User: The target is Immunity protein 8 from Rugosimonospora, possibly a single domain of it: MRHELLRRHRMPADCVFTLWLDFGAGRDRDEIDFTEFYDYPSRADKDGREYAYSVYVPARDLNRLVDALGRRCGQQPPEPDPRDTLVACFRALVDRGDLGDHLAIEGNVRALRSWLDEAGIGHREGRWAWFDSD
The starting minibinder is: MSEENREELRKLMYKFADELAKMVEEGKSKEEIFAKIQEQMRKIKKWLKKKGVPAKKLDLAQAGATLNYLVSYYPDPTAEDFKFAFDKLLDDLQ

Backbone model:
Amino acid sequence: MRHELLRRHRMPADCVFTLWLDFGAGRDRDEIDFTEFYDYPSRADKDGREYAYSVYVPARDLNRLVDALGRRCGQQPPEPDPRDTLVACFRALVDRGDLGDHLAIEGNVRALRSWLDEAGIGHREGRWAWFDSD
Amino acid sequence: MSEENREELRKLMYKFADELAKMVEEGKSKEEIFAKIQEQMRKIKKWLKKKGVPAKKLDLAQAGATLNYLVSYYPDPTAEDFKFAFDKLLDDLQ
Repeated sequence: MRHELLRRHRMPADCVFTLWLDFGAGRDRDEIDFTEFYDYPSRADKDGREYAYSVYVPARDLNRLVDALGRRCGQQPPEPDPRDTLVACFRALVDRGDLGDHLAIEGNVRALRSWLDEAGIGHREGRWAWFDSD
Repeated sequence: MSEENREELRKLMYKFADELAKMVEEGKSKEEIFAKIQEQMRKIKKWLKKKGVPAKKLDLAQAGATLNYLVSYYPDPTAEDFKFAFDKLLDDLQ
């Protein structure tokens, strides 16, 4: 299930900016997907471009990720499913401006990757770019 | 979306998954496969528009990113791996 963490209309670029968290990504549905998505209409970008920048974390590291993010945003109330605790952690980070307020391209995935590196949590990157130039 | 249109789209997506798996088997470069994924996703978007099936940009982008991710990090992704990404998109469509 994909969780929308943030949606903002950014001016003057006229970009619809989205952050999402999804579970069950990857080959065996065993990856956690954090994605930063930019949607530029044709008027704001001559090509009408879309960009997605993703961080994938193995589901086996879920508890480590909850712990690392909880140390940054304050411990969230535990849920019966630790995936719901993780969603709460990400939402808390967004509410604090620790995610979502990085205006540079890839700024939010870079912040997350930095925290994962500090915590020793392995991760992989994904990218998508769609150019509507035709 | 009608069940007829859903089945037609599934067949198209599964054909595309087989094409990607064949390119992997043939040893095509990652760049060549990424370009094919771009082409396939554009054809899906065009098909959806032609049939009047609404699609969220987020769903299409996630599908493309997932296909690219499979190519980038798995040494021998199979047709089944690519079908997983397309099945998720198909489930997200109404």
Where do they meet?

Model: Binder helices 2 to 4 cover a target sheet bearing aromatic W20, F37, W128 and W130, charged residues such as R2 and D22, and the neighboring loop around R27. All structures and binding effects here are computed, not measured.

User: Binder R42 touches target W130 and F131, Y73 hydrogen-bonds to the target's E125 backbone, and D76 bonds to target R27. How does R42Y/Y73F/D76T alter the interaction?

Model: It is predicted to weaken. Y42 only grazes target W130, F73 keeps its packing without the hydrogen bond, and T76 loses contact. Any of these losses could contribute.

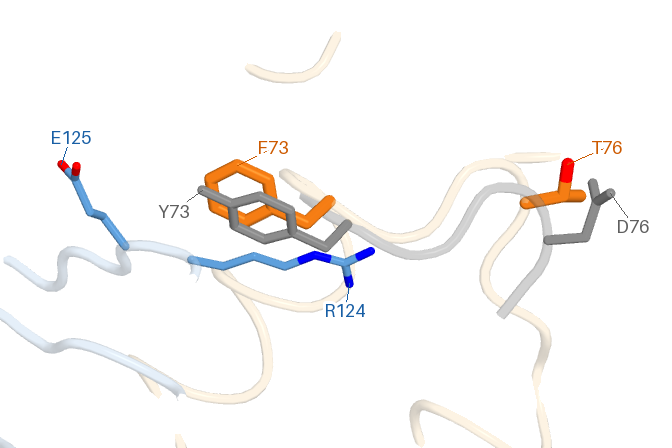
Y73F and D76T with target R124 and E125; old side chains are gray, new ones orange and target residues blue. Each close-up shows one of several predicted models, with close polar atoms joined by dashes; the text counts only contacts that most of the models share.

User: Binder Q62 hydrogen-bonds to target R2, D22 and D33, while D81 pairs with target R27. Is Q62N/D81N likely to harm binding?

Model: Yes, severely: the mutant has no reliable predicted pose. The shorter amide may fall short of its partners, and N81 cannot form a salt bridge.

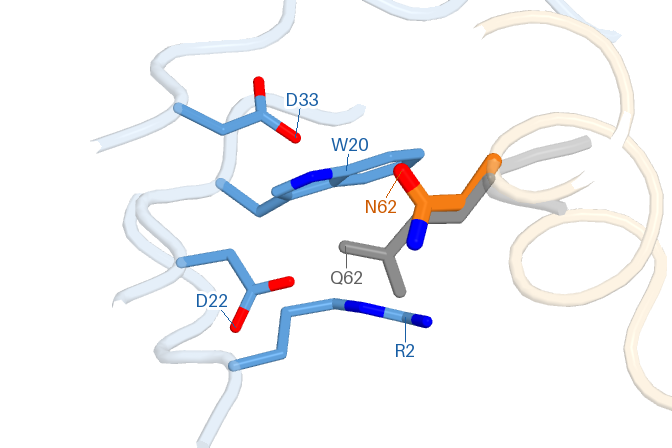
Q62N with target R2, W20, D22 and D33.

User: Binder A61 rests on target F37, and N68 bonds to the target's R127 backbone beside W128. Does A61L/N68Q improve binding?

Model: No, predicted binding falls sharply, with no dependable pose. Both side chains grow, so crowding is plausible.

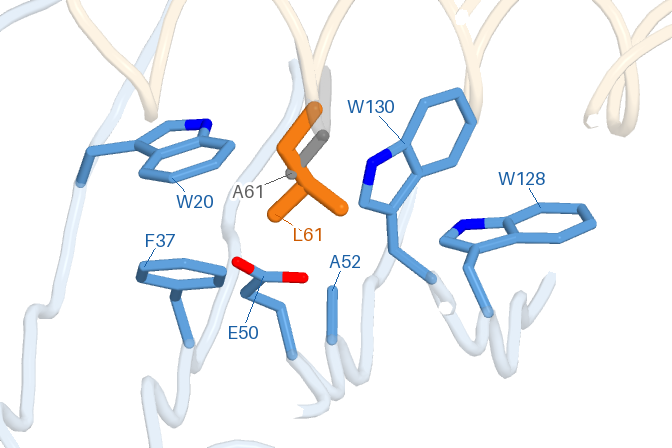
A61L among target W20, F37, W128 and W130.

User: Binder K57 forms salt bridges with target D39 and E50, and Y74 lies against target R27. My colleague thinks K57D/Y74F binds more poorly. Is that so?

Model: Yes, far more poorly in the model, which finds no convincing pose. Aspartate facing two acids suggests repulsion, though Y74F may contribute.

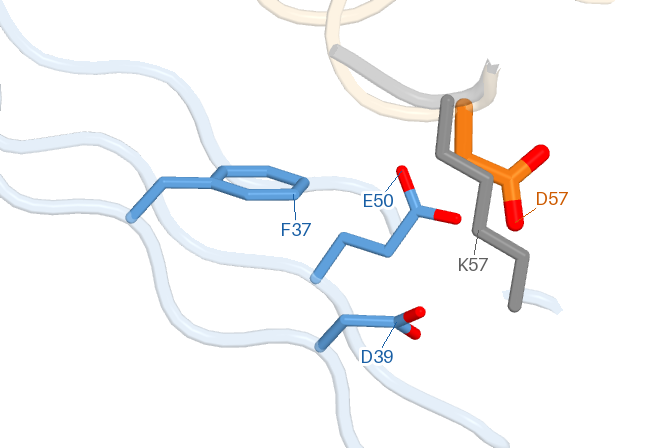
K57D laid onto the earlier pose, with target F37, D39 and E50.

User: Binder R42 and L60 contact target W130, and D59 pairs with target R2. Does R42K/D59N/L60K gain or lose affinity?

Model: It loses much predicted affinity, and its placement becomes uncertain. Neutralizing a salt-bridging acid and putting charge against tryptophan could both be costly.

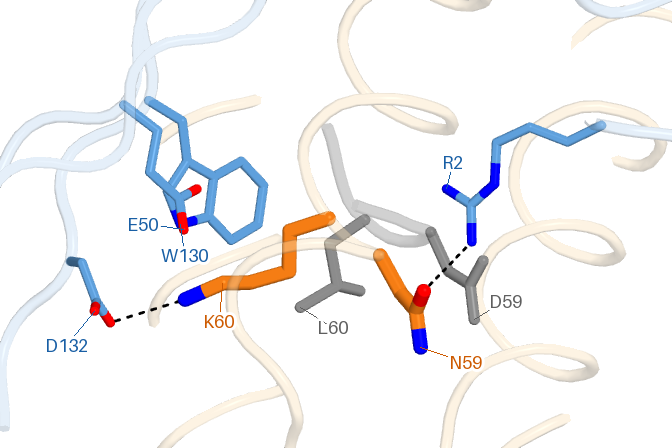
L60K and D59N with target R2, E50, W130 and D132.

User: Binder L58, in helix 3, sits on target T18, W20 and F37. Would L58M be preferred over the incumbent, still the starting design?

Model: Yes, it is predicted to bind far better and becomes the incumbent. M58 touches the same residues, while binder T66 and K88 gain packing on the target loop. Flexible methionine may let the helix settle better.

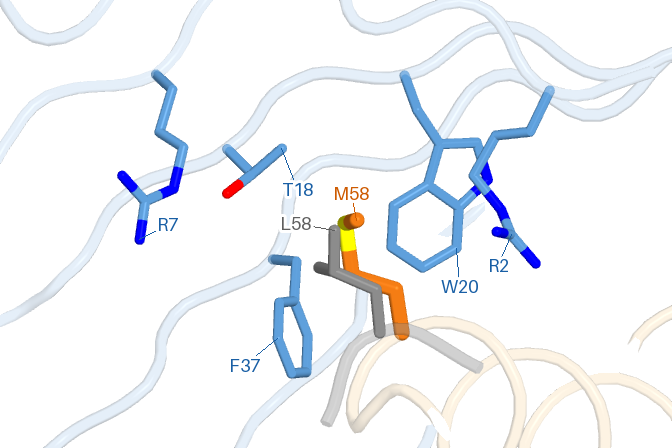
L58M with target T18, W20 and F37.

User: Binder R42 now just brushes target W130, while D87 grazes target R29 and D91 forms a salt bridge with it. What does R42A/D87N/D91G do?

Model: It greatly diminishes the predicted interaction. A42 packs on target W130, but N87 and G91 make no lasting contact. The lost bridge may matter, as may glycine destabilizing helix 4.

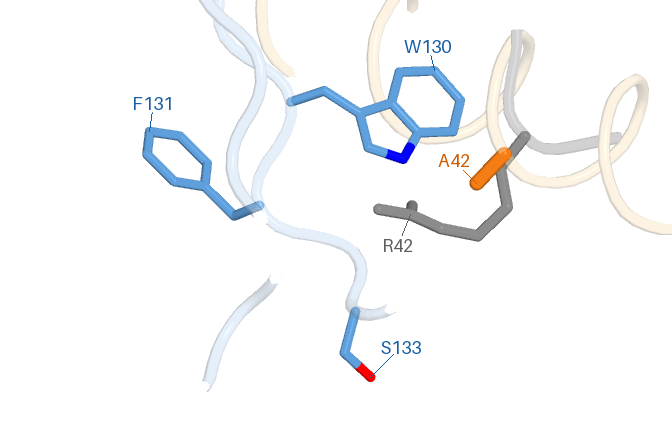
R42A with target W130, F131 and S133.

User: Is N68M likely to be harmful, given binder N68's contacts with the target's R127 backbone and W128?

Model: Yes, it is predicted to be. Methionine still touches target W128 but loses the hydrogen bond, and binder I37, M41 and K45 lose their tryptophan packing. That bond probably helps position the target strand against helix 2.

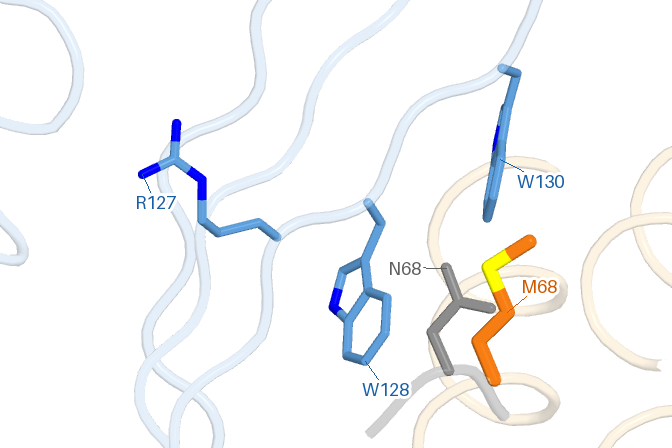
N68M with target R127, W128 and W130.

User: Binder E7 in helix 1 and P77 in a loop have no stable target contacts. Does E7K/P77A improve binding?

Model: Yes, predicted binding improves, making this the incumbent. Neither new residue engages the target. Binder R42 regains packing on target W130, but the contacts offer no clear explanation.

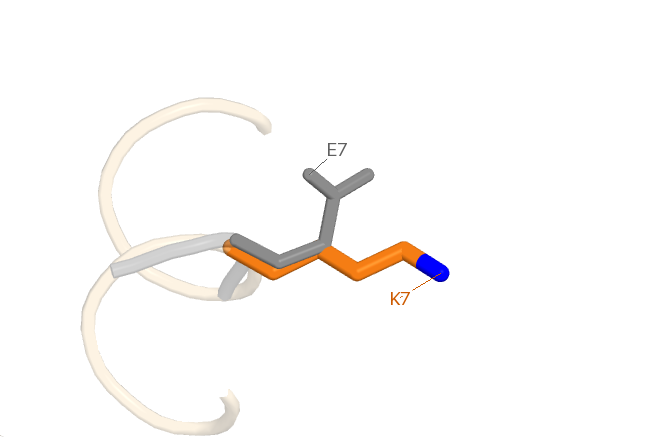
E7K, with no target residue close enough to draw.

User: Binder I44 has no regular target contact, and A65 lightly touches target S54, Y56 and G126 to W128. Does I44V/A65I bind more poorly, as my colleague suspects?

Model: No, predicted binding is comparable, so the incumbent stays. I65 packs more fully against the sheet, but binder F84 and K88 lose packing on target R29, perhaps offsetting that.

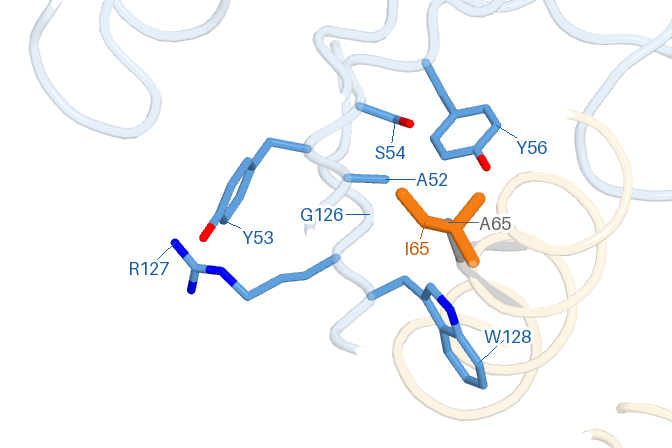
A65I with target A52, Y53, S54 and W128.

User: Binder F34 makes no sustained target contact, K45 meets target W130 and D132, and M58 covers target T18, W20 and F37. Does F34L/K45R/M58E gain or lose affinity?

Model: It gains predicted affinity and becomes the incumbent. L34 stays off the interface, R45 pairs with target E50, and E58 pairs with target R7. Both still pack on aromatics, so better charge matching may help, though no mutation is isolated.

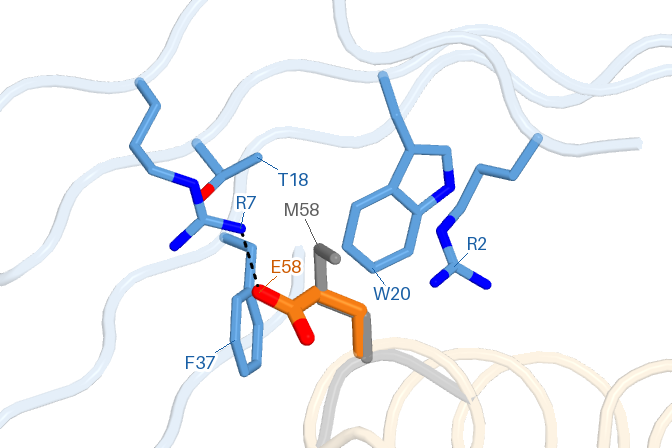
M58E with target R7, W20 and F37.

User: Would E58A/A65V be preferred? It replaces the binder's partner for target R7 and the alanine skimming the sheet.

Model: No, neither is predicted to bind better. A58 keeps only target W20, while V65 packs on target Y56, G126 and W128. Either that packing compensates, or the R7 bridge adds little.

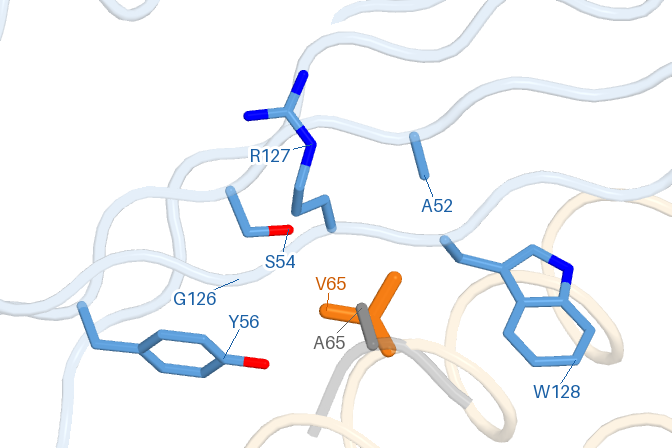
A65V with target Y56, G126 and W128.

User: Binder R45 and E58 pair with target E50 and R7 respectively, and A65 skims the sheet. How does R45K/E58S/A65S change the interaction?

Model: The modeled interaction weakens. K45 and S58 trade their salt bridges for hydrogen bonds to target S133 and R2, and S65 adds no packing. Losing both bridges without compensation may explain it.

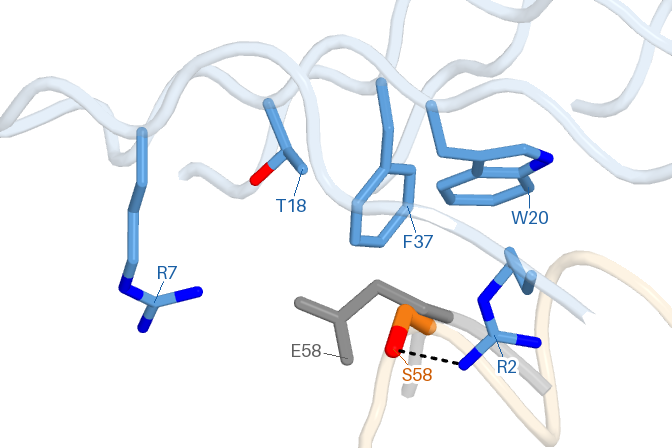
E58S with target R2, R7, W20 and F37.

User: Binder R42 pairs with target D134, K57 with target D39, and Q62 hydrogen-bonds to target D22 and D33. Is R42K/K57L/Q62K likely to hurt?

Model: Yes, the predicted loss is large. K42 keeps its bridge and K62 forms one with target D33, but L57 merely touches target E50. Leucine probably suits this acidic patch poorly, though the mutations are confounded.

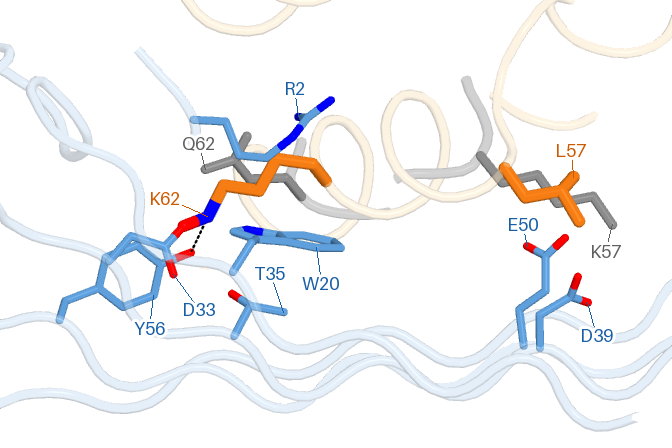
Q62K and K57L with target W20, D33, D39, E50 and Y56.

User: Does Q62K alone improve binding, replacing the binder amide that rests on target W20 and bonds to D22 and D33?

Model: No, predicted binding declines. K62 stays on target W20 and pairs with D22, but loses D33. Glutamine seems better at linking both acids, and lysine's charge may be unwelcome near target R2.

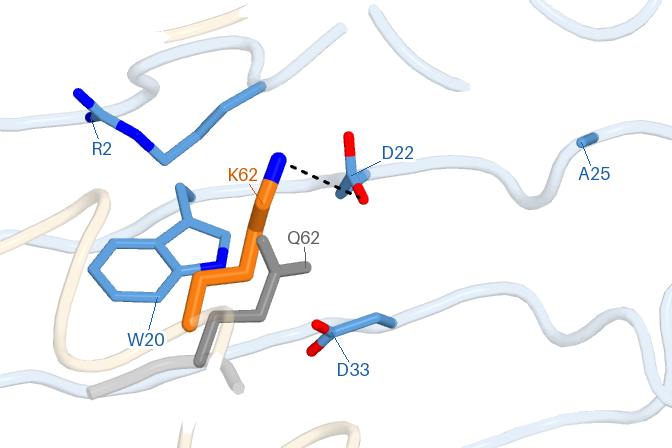
Q62K with target R2, W20, D22 and D33.

User: Binder Q38 contacts target W128 and the A129 backbone, G64 grazes target W128, and T66 meets target G26 and Y56. My colleague expects Q38M/G64L/T66F to bind more poorly. Do the predictions agree?

Model: Yes, by a wide margin. M38 and L64 pack on target W130, and F66 on target A25 and G26. The hydrogen bonds at 38 and 66 vanish, and binder I37 and M41 leave target W128, suggesting that added bulk displaces helix 2.

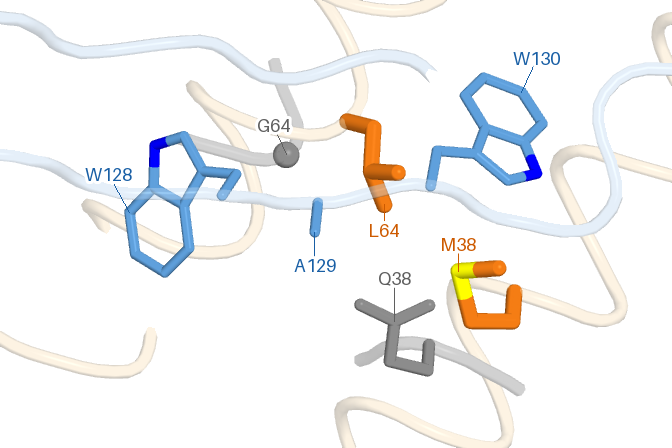
Q38M and G64L with target W128, A129 and W130.

User: Which design is best overall?

Model: The one carrying E7K/F34L/K45R/M58E/P77A, predicted to bind far better than the start: MSEENRKELRKLMYKFADELAKMVEEGKSKEEILAKIQEQMRKIRKWLKKKGVPAKKEDLAQAGATLNYLVSYYPDATAEDFKFAFDKLLDDLQ

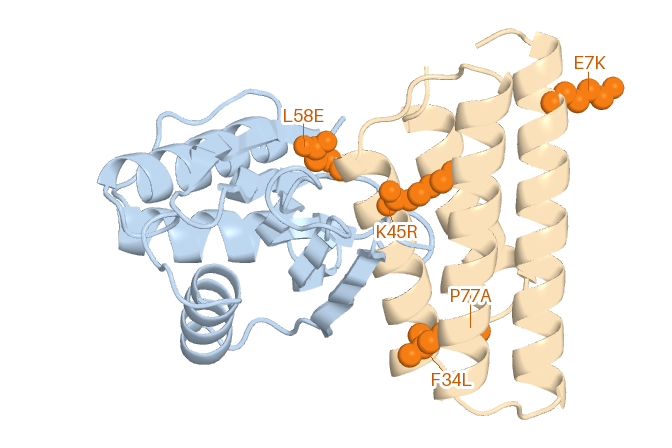
The final complex, target pale blue and binder pale orange, with side chains that differ from the start as orange spheres.

User: What does this target want from a binder?

Model: The predictions favor binder I37, Q38 and M41 packing on target W128, with R42 and R45 on W130. Single mutations support keeping the amides of binder Q62 and N68, and methionine over leucine at 58. Glutamate also works there, while position 65 appears to tolerate alanine, valine or isoleucine.

Combined mutations more tentatively favor positive binder residues at 45 and 57, facing target E50 and D39, and acids at 59, 81 and 91, facing target R2, R27 and R29. Binder Y69 and Y73 add packing and hydrogen bonds along the sheet. The predictions discourage removing those charges, adding bulk at 61, 64 or 66, and trading backbone hydrogen bonds for hydrophobic contact.